The starting design was a 63-residue minibinder with three helices, directed at a DUF806 family protein. The model could not place it on that target with any certainty. All structures and binding outcomes here were computed, and none was measured in an experiment.

Target: MATKAAELAMLLQDNVDKFEGLSANHIHAFMIPQDDTSTDVPILVINEVPMKSRSYANNTPLTELSRIQITYYCPPTYEGDIEGLARSVETFLLPEGYALYSDAGWAMTPDSQNITNTYKFNYIKDLLD

Starting design: MEIKLTPEEQKIFDKYWPRFEELAKEYGPIQASSRVAQEAADKDGVDDMIMMLAFLEKYREQQ

Predicted complex (target, then binder):
Amino acid sequence: MATKAAELAMLLQDNVDKFEGLSANHIHAFMIPQDDTSTDVPILVINEVPMKSRSYANNTPLTELSRIQITYYCPPTYEGDIEGLARSVETFLLPEGYALYSDAGWAMTPDSQNITNTYKFNYIKDLLD
Amino acid sequence: MEIKLTPEEQKIFDKYWPRFEELAKEYGPIQASSRVAQEAADKDGVDDMIMMLAFLEKYREQQ
């Protein structure tokens, strides 16, 4: 049984050829593994976002709702278009049922100098089909 | 199952429903529901997930 974050990671890994500059071994659920020591290409980490709304307690069997996020870690030496990569992932995910609701904005981490952003999605599935 | 809105939530739903309909025609109901619900939360303080589910429920009933 896979979590929603693991499912999304596998979906992106299985379709990685559609995304310029991304490799399957740099897409992770929950945390960056210690063996992923890349300093030259983007790393994506997918996490579940807690749902504290009363709507979660009232969720119906007709609609599945989850919240997940993708955090992009882009090394300062990366010469590709990280915003374009993130938008291509967003565009790919929309027909899969993931609707972007938050784009935190690109920022540099002071300790690693990585350029990072977090995109948050509502996952919405009609359970009647 | 019907999403149960409080009277205050229903008022906000009615305020934003035309905006949702407009965006749903251009971008589809999933993207529209997410964006308009976030707008309603930002401006009127409503729970965005309740609004999103309510927009989708009414949209689905009209199909």
């Amino acid at each position: 049984m896979a979590t929603k974050a693991a499912e999304l990671a596998m979906l992106l890994q299985d379709n990685v050829d559609k995304f310029e500059g991304l490799s399957a071994n740099h897409i992770h659920a929950f945390m960056i593994p210690q063996d992923d020591t890349s300093t030259d290409v983007p790393i994506l980490v997918i996490n579940e976002v807690p749902m504290k709304s009363r709507s979660y307690a009232n969720n119906t069997p007709l609609t599945e709702l989850s919240r997940i996020q993708i955090t992009y870690y882009c090394p300062p030496t990366y010469e590709g278009d990280i915003e374009g990569l993130a938008r291509s992932v967003e565009t790919f995910l929309l027909p899969e049922g993931y609707a972007l609701y938050s784009d935190a904005g690109w920022a540099m981490t002071p300790d690693s100098q990585n350029i990072t952003n977090t995109y948050k999605f509502n996952y919405i599935k009609d359970l009647l089909d | 199952m019907e999403i149960k809105l409080t009277p205050e939530e229903q008022k906000i739903f009615d305020k934003y429903w035309p905006r949702f309909e407009e965006l749903a025609k251009e971008y589809g109901p999933i993207q529209a529901s997410s964006r308009v619900a976030q707008e309603a939360a930002d401006k009127d303080g409503v729970d965005d997930m309740i609004m999103m589910l309510a927009f989708l429920e009414k949209y689905r009933e009209q199909q």

## Variant 1

The double mutation p.Leu56Phe/p.Glu57Asp scored far above the starting design and became the best design so far. The binder now had a well-defined position. In its third helix, Phe56 lay against the target's Thr63, Ile124 and Asp126, while Asp57 hydrogen-bonded to Thr63. A broad ring may cover this patch better than leucine, but the two mutations came together and neither could take the credit alone.

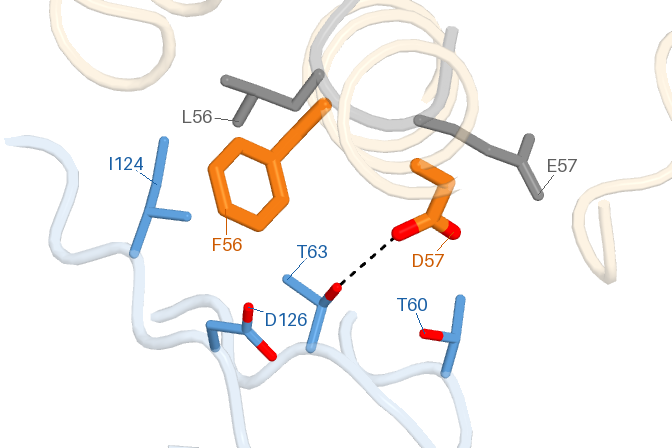
Close-up of p.Leu56Phe/p.Glu57Asp, with old side chains gray, new ones orange, and the target's Thr60, Thr63, Ile124 and Asp126 blue. Here and below, any dashes link polar atoms that lie close in one sampled model; the text follows the consensus of the predictions, so the two can differ.

## Variant 2

Predicted affinity was far lower with p.Ile50Tyr/p.Arg60Leu, both in the third helix, and the binder's placement became uncertain. Ile50 had rested against the target's Arg54. Arg60 had formed a salt bridge with the target's Asp126 and hydrogen bonds to Thr63 and the Leu62 backbone. A leucine side chain can make none of those bonds, though the bulky tyrosine may also have contributed.

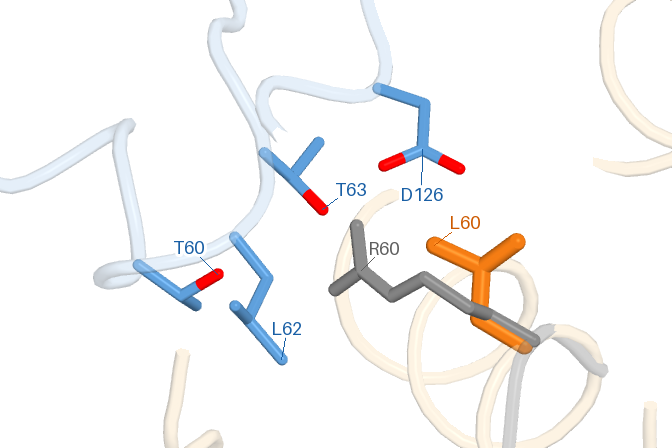
The p.Arg60Leu mutation, laid onto the earlier design's pose, near the target's Leu62, Thr63 and Asp126.

## Variant 3

In the second helix, p.Ser34Met was expected to hurt greatly. Ser34 had hydrogen-bonded to Asn122 on a target strand, and with methionine the model found no reliable docking. The longer, nonpolar side chain gave up the hydroxyl and may not have fitted the available space.

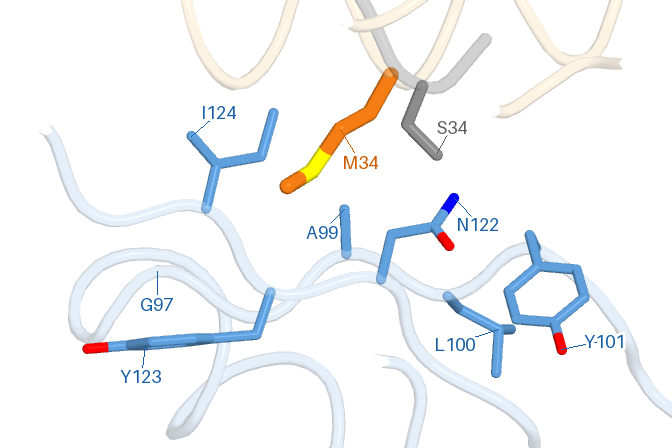
The p.Ser34Met mutation beside the target's Ala99, Tyr101 and Asn122.

## Variant 4

The p.Gln31Glu variant scored far below the best design so far. Gln31, in the second helix, had touched the target's Leu94 and Ala99 and hydrogen-bonded to the backbone of Tyr98. Glutamate has nearly the same shape, yet no dependable complex emerged. It may have suffered from losing the amide's hydrogen-bond donor, or from putting a charge against nonpolar residues.

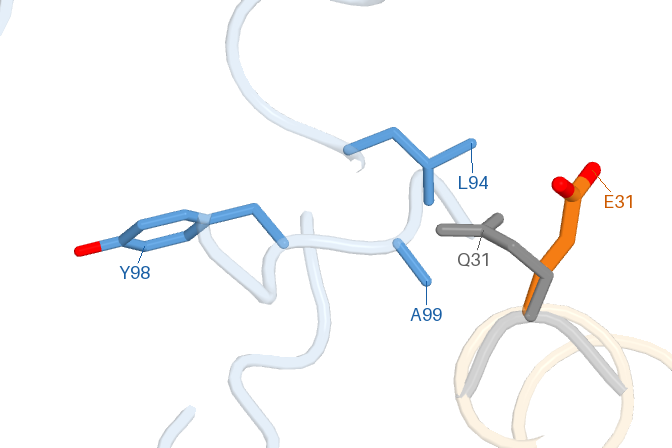
The p.Gln31Glu mutation with the target's Leu94, Tyr98 and Ala99.

## Variant 5

With p.Phe56Ile, predicted affinity was much lower. The binder's Phe56 had spanned the target's Thr63, Ile124 and Asp126, and without it the binding position was unresolved. Isoleucine, like the original leucine, is hydrophobic but smaller and not flat, which suggested that the ring's size and shape mattered.

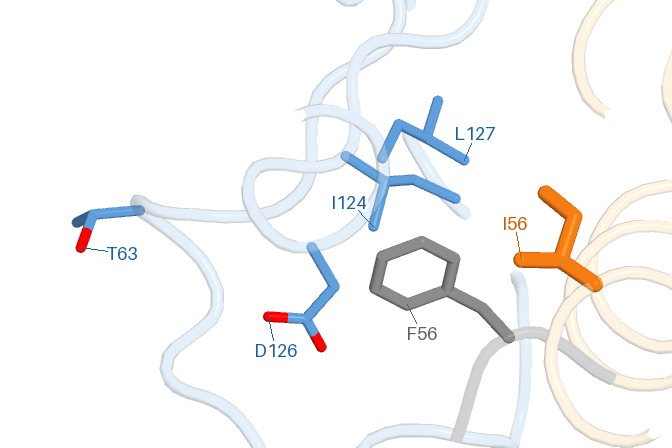
The p.Phe56Ile mutation facing the target's Thr63, Ile124 and Asp126.

## Variant 6

On its own, p.Arg60Asn was expected to hurt badly. The model no longer settled on a complex. Asparagine can hydrogen-bond, but it is neutral and probably too short to replace arginine's links to the target's Leu62, Thr63 and Asp126. Polarity alone appeared insufficient at this end of the third helix.

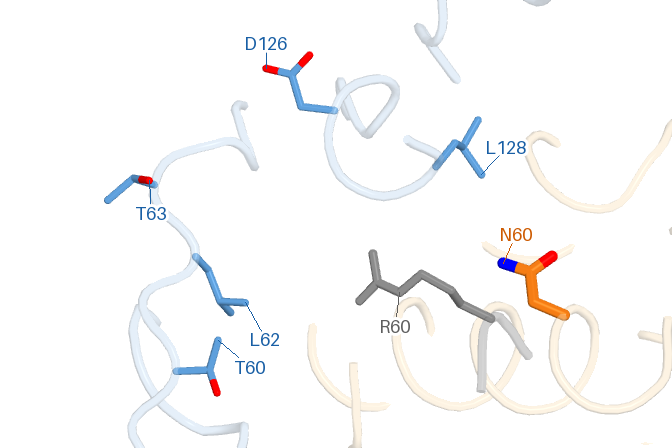
The p.Arg60Asn mutation near the target's Leu62, Thr63 and Asp126.

## Variant 7

The p.Ser34His variant scored far below the best design so far. Histidine could in principle have taken over serine's hydrogen bond to the target's Asn122, but the binder had no clear placement. Since polar histidine and nonpolar methionine both fared poorly, limited room was a plausible shared cause.

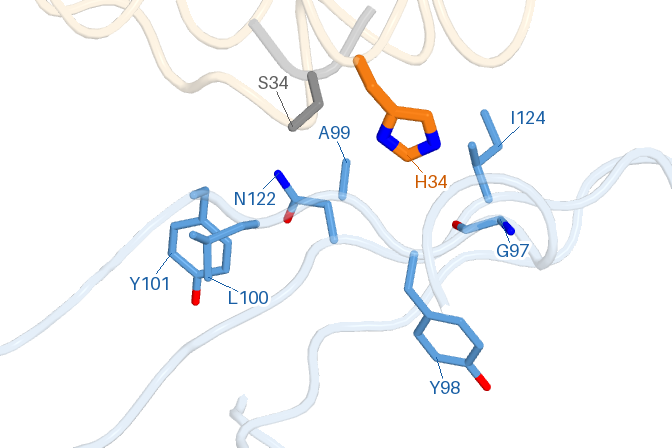
The p.Ser34His mutation among the target's Ala99, Tyr101, Asn122 and Ile124.

## Variant 8

Predicted affinity was far lower for p.Lys4Leu/p.Gln31Ile, which left the docking in doubt. Lys4, in the binder's N-terminal loop, had bonded to the target's Arg54 through its backbone, something leucine could also do. Isoleucine, however, could not reproduce Gln31's side-chain bond to the target's Tyr98 backbone. That offered a possible explanation, but the two effects were not separated.

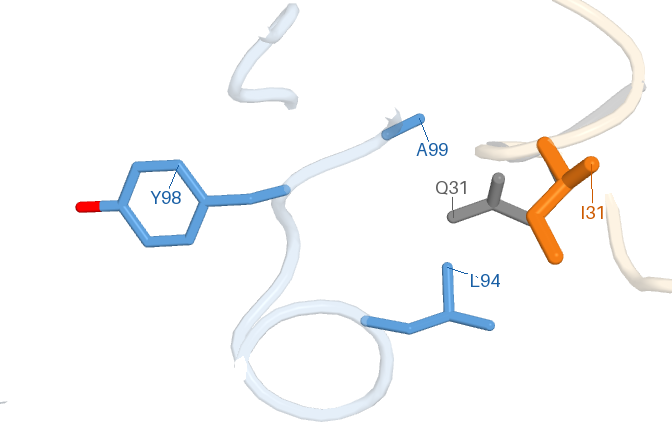
The p.Gln31Ile mutation next to the target's Leu94, Tyr98 and Ala99.

## Variant 9

Together, p.Lys4Asp/p.Arg60Trp were expected to hurt severely. Again the binder could not be placed reliably. Tryptophan is large but uncharged, so it could not keep Arg60's salt bridge to the target's Asp126. This fitted the other replacements of Arg60 and left the effect of aspartate in the binder's loop unknown.

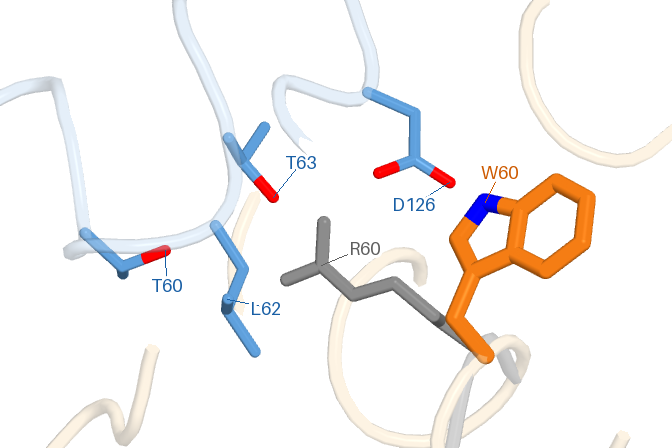
The p.Arg60Trp mutation, laid onto the earlier design's pose, beside the target's Leu62, Thr63 and Asp126.

## Variant 10

The p.Lys4Glu variant scored above the best design so far and was carried forward. The binder's Glu4 kept the same backbone hydrogen bond to the target's Arg54, so the contacts did not explain the gain. One possibility was that a negative side chain suited the neighborhood of that arginine better than a positive one.

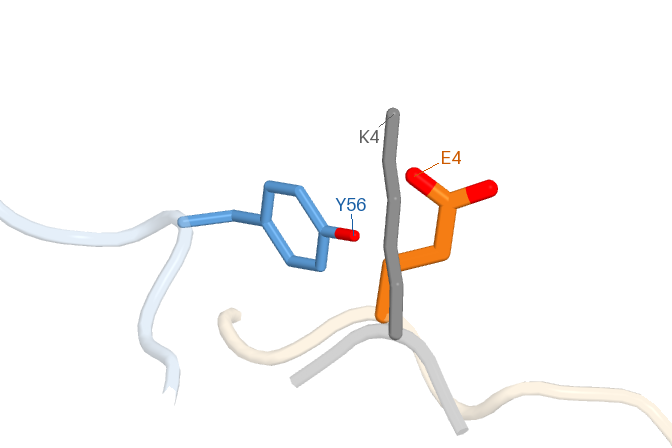
The p.Lys4Glu mutation with the target's Tyr56.

## Variant 11

For p.Phe56His, predicted affinity was much lower. The binder's His56 still touched the target's Ile124 but no longer reached Thr63 or Asp126. Elsewhere, the binder's Ile3 met the target's Ser55 and its Leu53 met the target's Ser53 and Arg54, while its Ile50 left Arg54. A smaller, more polar ring apparently could not fill phenylalanine's place.

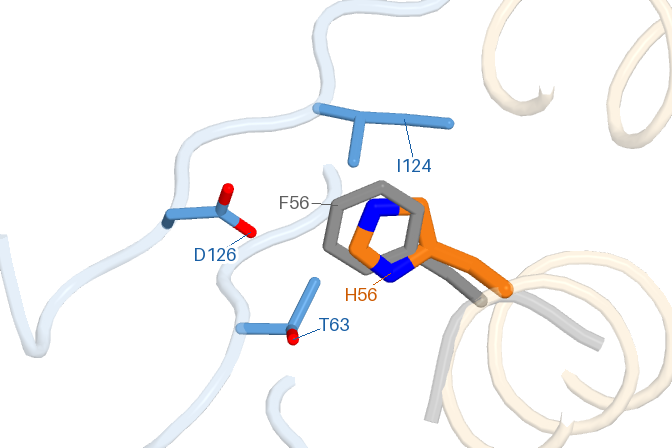
The p.Phe56His mutation opposite the target's Thr63, Ile124 and Asp126.

## Variant 12

The p.Ile50Val mutation was expected to help, and this variant became the best design so far. Valine, one carbon smaller, still leaned on the target's Arg54 from the third helix. The binder's Glu2 gained hydrogen bonds to the target's Asn58 and Thr63, while the binder's Asp57 lost its bond to Thr63. The smaller side chain may have let the binder settle differently and engage its N-terminal loop.

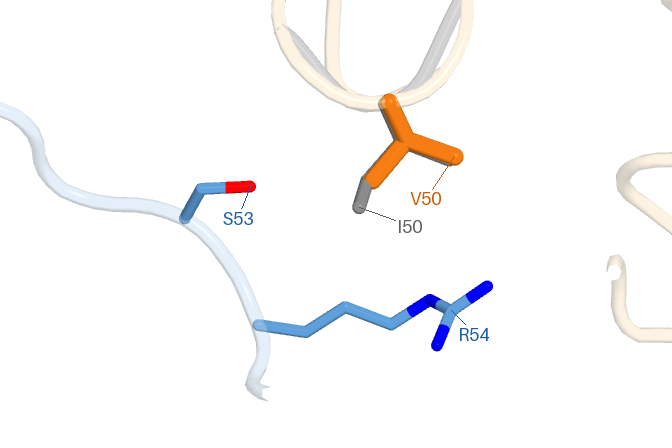
The p.Ile50Val mutation beside the target's Ser53 and Arg54.

## Variant 13

The pair p.Glu9Gly/p.Met52Arg scored far below the best design so far, with no trustworthy binding position. Glu9, in the first helix, had formed a salt bridge with the target's Arg54, and Met52, in the third, had nestled against the target's Leu65 and Asn122. Glycine removed that bridge and can weaken a helix, while arginine brought charge to a partly nonpolar patch. Either could have been responsible.

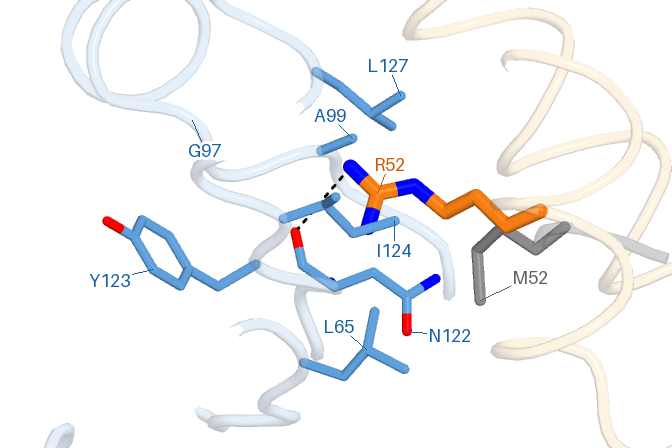
The p.Met52Arg mutation near the target's Leu65, Asn122 and Ile124.

## Variant 14

Predicted affinity was far lower with p.Gln31His. The binder's His31 touched the target's Leu94 but lost glutamine's hydrogen bond to the Tyr98 backbone and its contact with Ala99. Farther away, the binder's Glu2 released the target's Asn58, and its Asp47 released Ser53 and Arg54. The rigid ring probably could not put a donor where the flexible amide had.

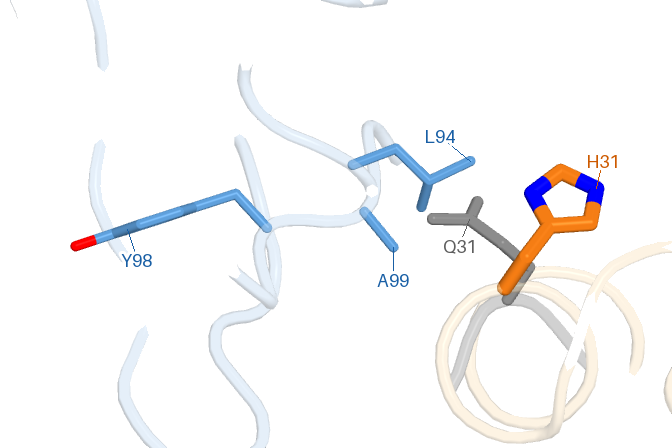
The p.Gln31His mutation facing the target's Leu94, Tyr98 and Ala99.

## Variant 15

Combining p.Gln31Asn/p.Val50Ile was expected to hurt greatly, and the modelled complex became unreliable. Asparagine kept the amide but may have been too short to reach the target's Tyr98 backbone. Restoring isoleucine against the target's Arg54 also undid an earlier gain. Earlier designs had docked well with Ile50, but asparagine was never tested alone.

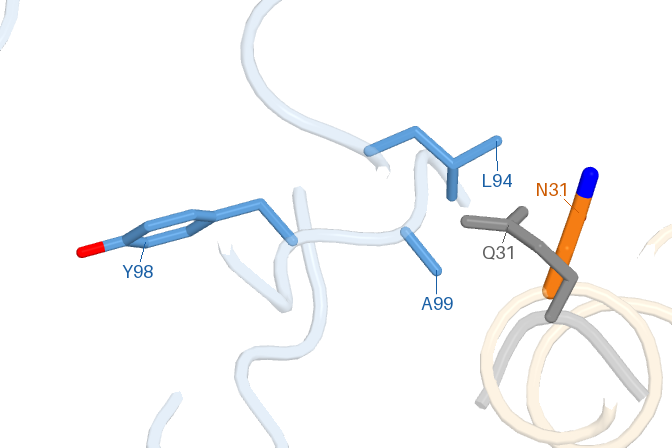
The p.Gln31Asn mutation with the target's Leu94, Tyr98 and Ala99.

## Variant 16

The p.Glu2Arg variant scored below the best design so far. Glu2, in the N-terminal loop, had lain along the target's Pro61, Leu62 and Thr63, hydrogen-bonding to Asn58, Leu62 and Thr63. Arginine made no lasting contact, presumably because its side chain donates hydrogen bonds where glutamate's had accepted them. The binder's Asp47 also lost the target's Ser53 and Arg54. Its Ile3 met the target's Ser55 and its Asp57 regained Thr63, without making up the difference.

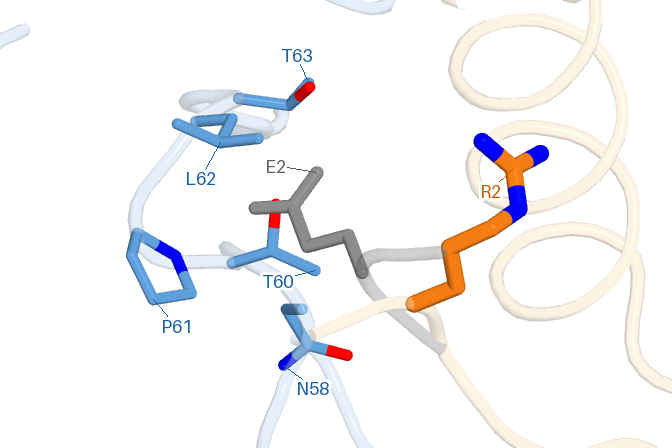
The p.Glu2Arg mutation near the target's Asn58, Pro61, Leu62 and Thr63.

## The final design

Variant 12, carrying p.Lys4Glu/p.Ile50Val/p.Leu56Phe/p.Glu57Asp, was the best overall. It scored far above the starting design, and its interface was predicted with confidence.

Final design: MEIELTPEEQKIFDKYWPRFEELAKEYGPIQASSRVAQEAADKDGVDDMVMMLAFFDKYREQQ

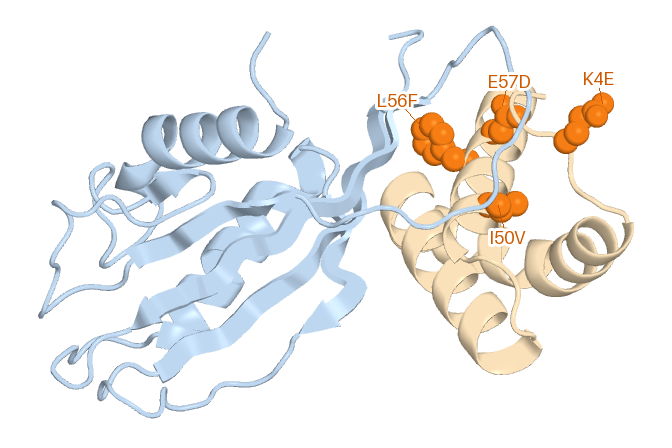
The whole final complex, with the target pale blue, the binder pale orange, and side chains that differ from the start as orange spheres.

## What this target wants

On the target's strands, the predictions favored a large, nonpolar ring at binder position 56, covering Thr63, Ile124 and Asp126, and a long, positive side chain at 60, bridging to Asp126. In the second helix, they favored glutamine at 31 for the target's Tyr98 backbone and a small serine at 34 for the target's Asn122.

Along the target's loop from Met51 to Leu62, the predictions preferred glutamate at binder positions 2 and 4 and a compact valine at 50. The binder's Glu9 and Asp48 paired with the target's Arg54 and Arg67, respectively, and its Ile30, Met49, Met52 and Leu53 supplied nonpolar contact, although none of these was tested alone.

The predictions argued against a smaller or more polar residue at binder position 56, losing the charge and reach at 60, bulk at 34, even close substitutes for glutamine at 31, and positive charge at 2 or 4.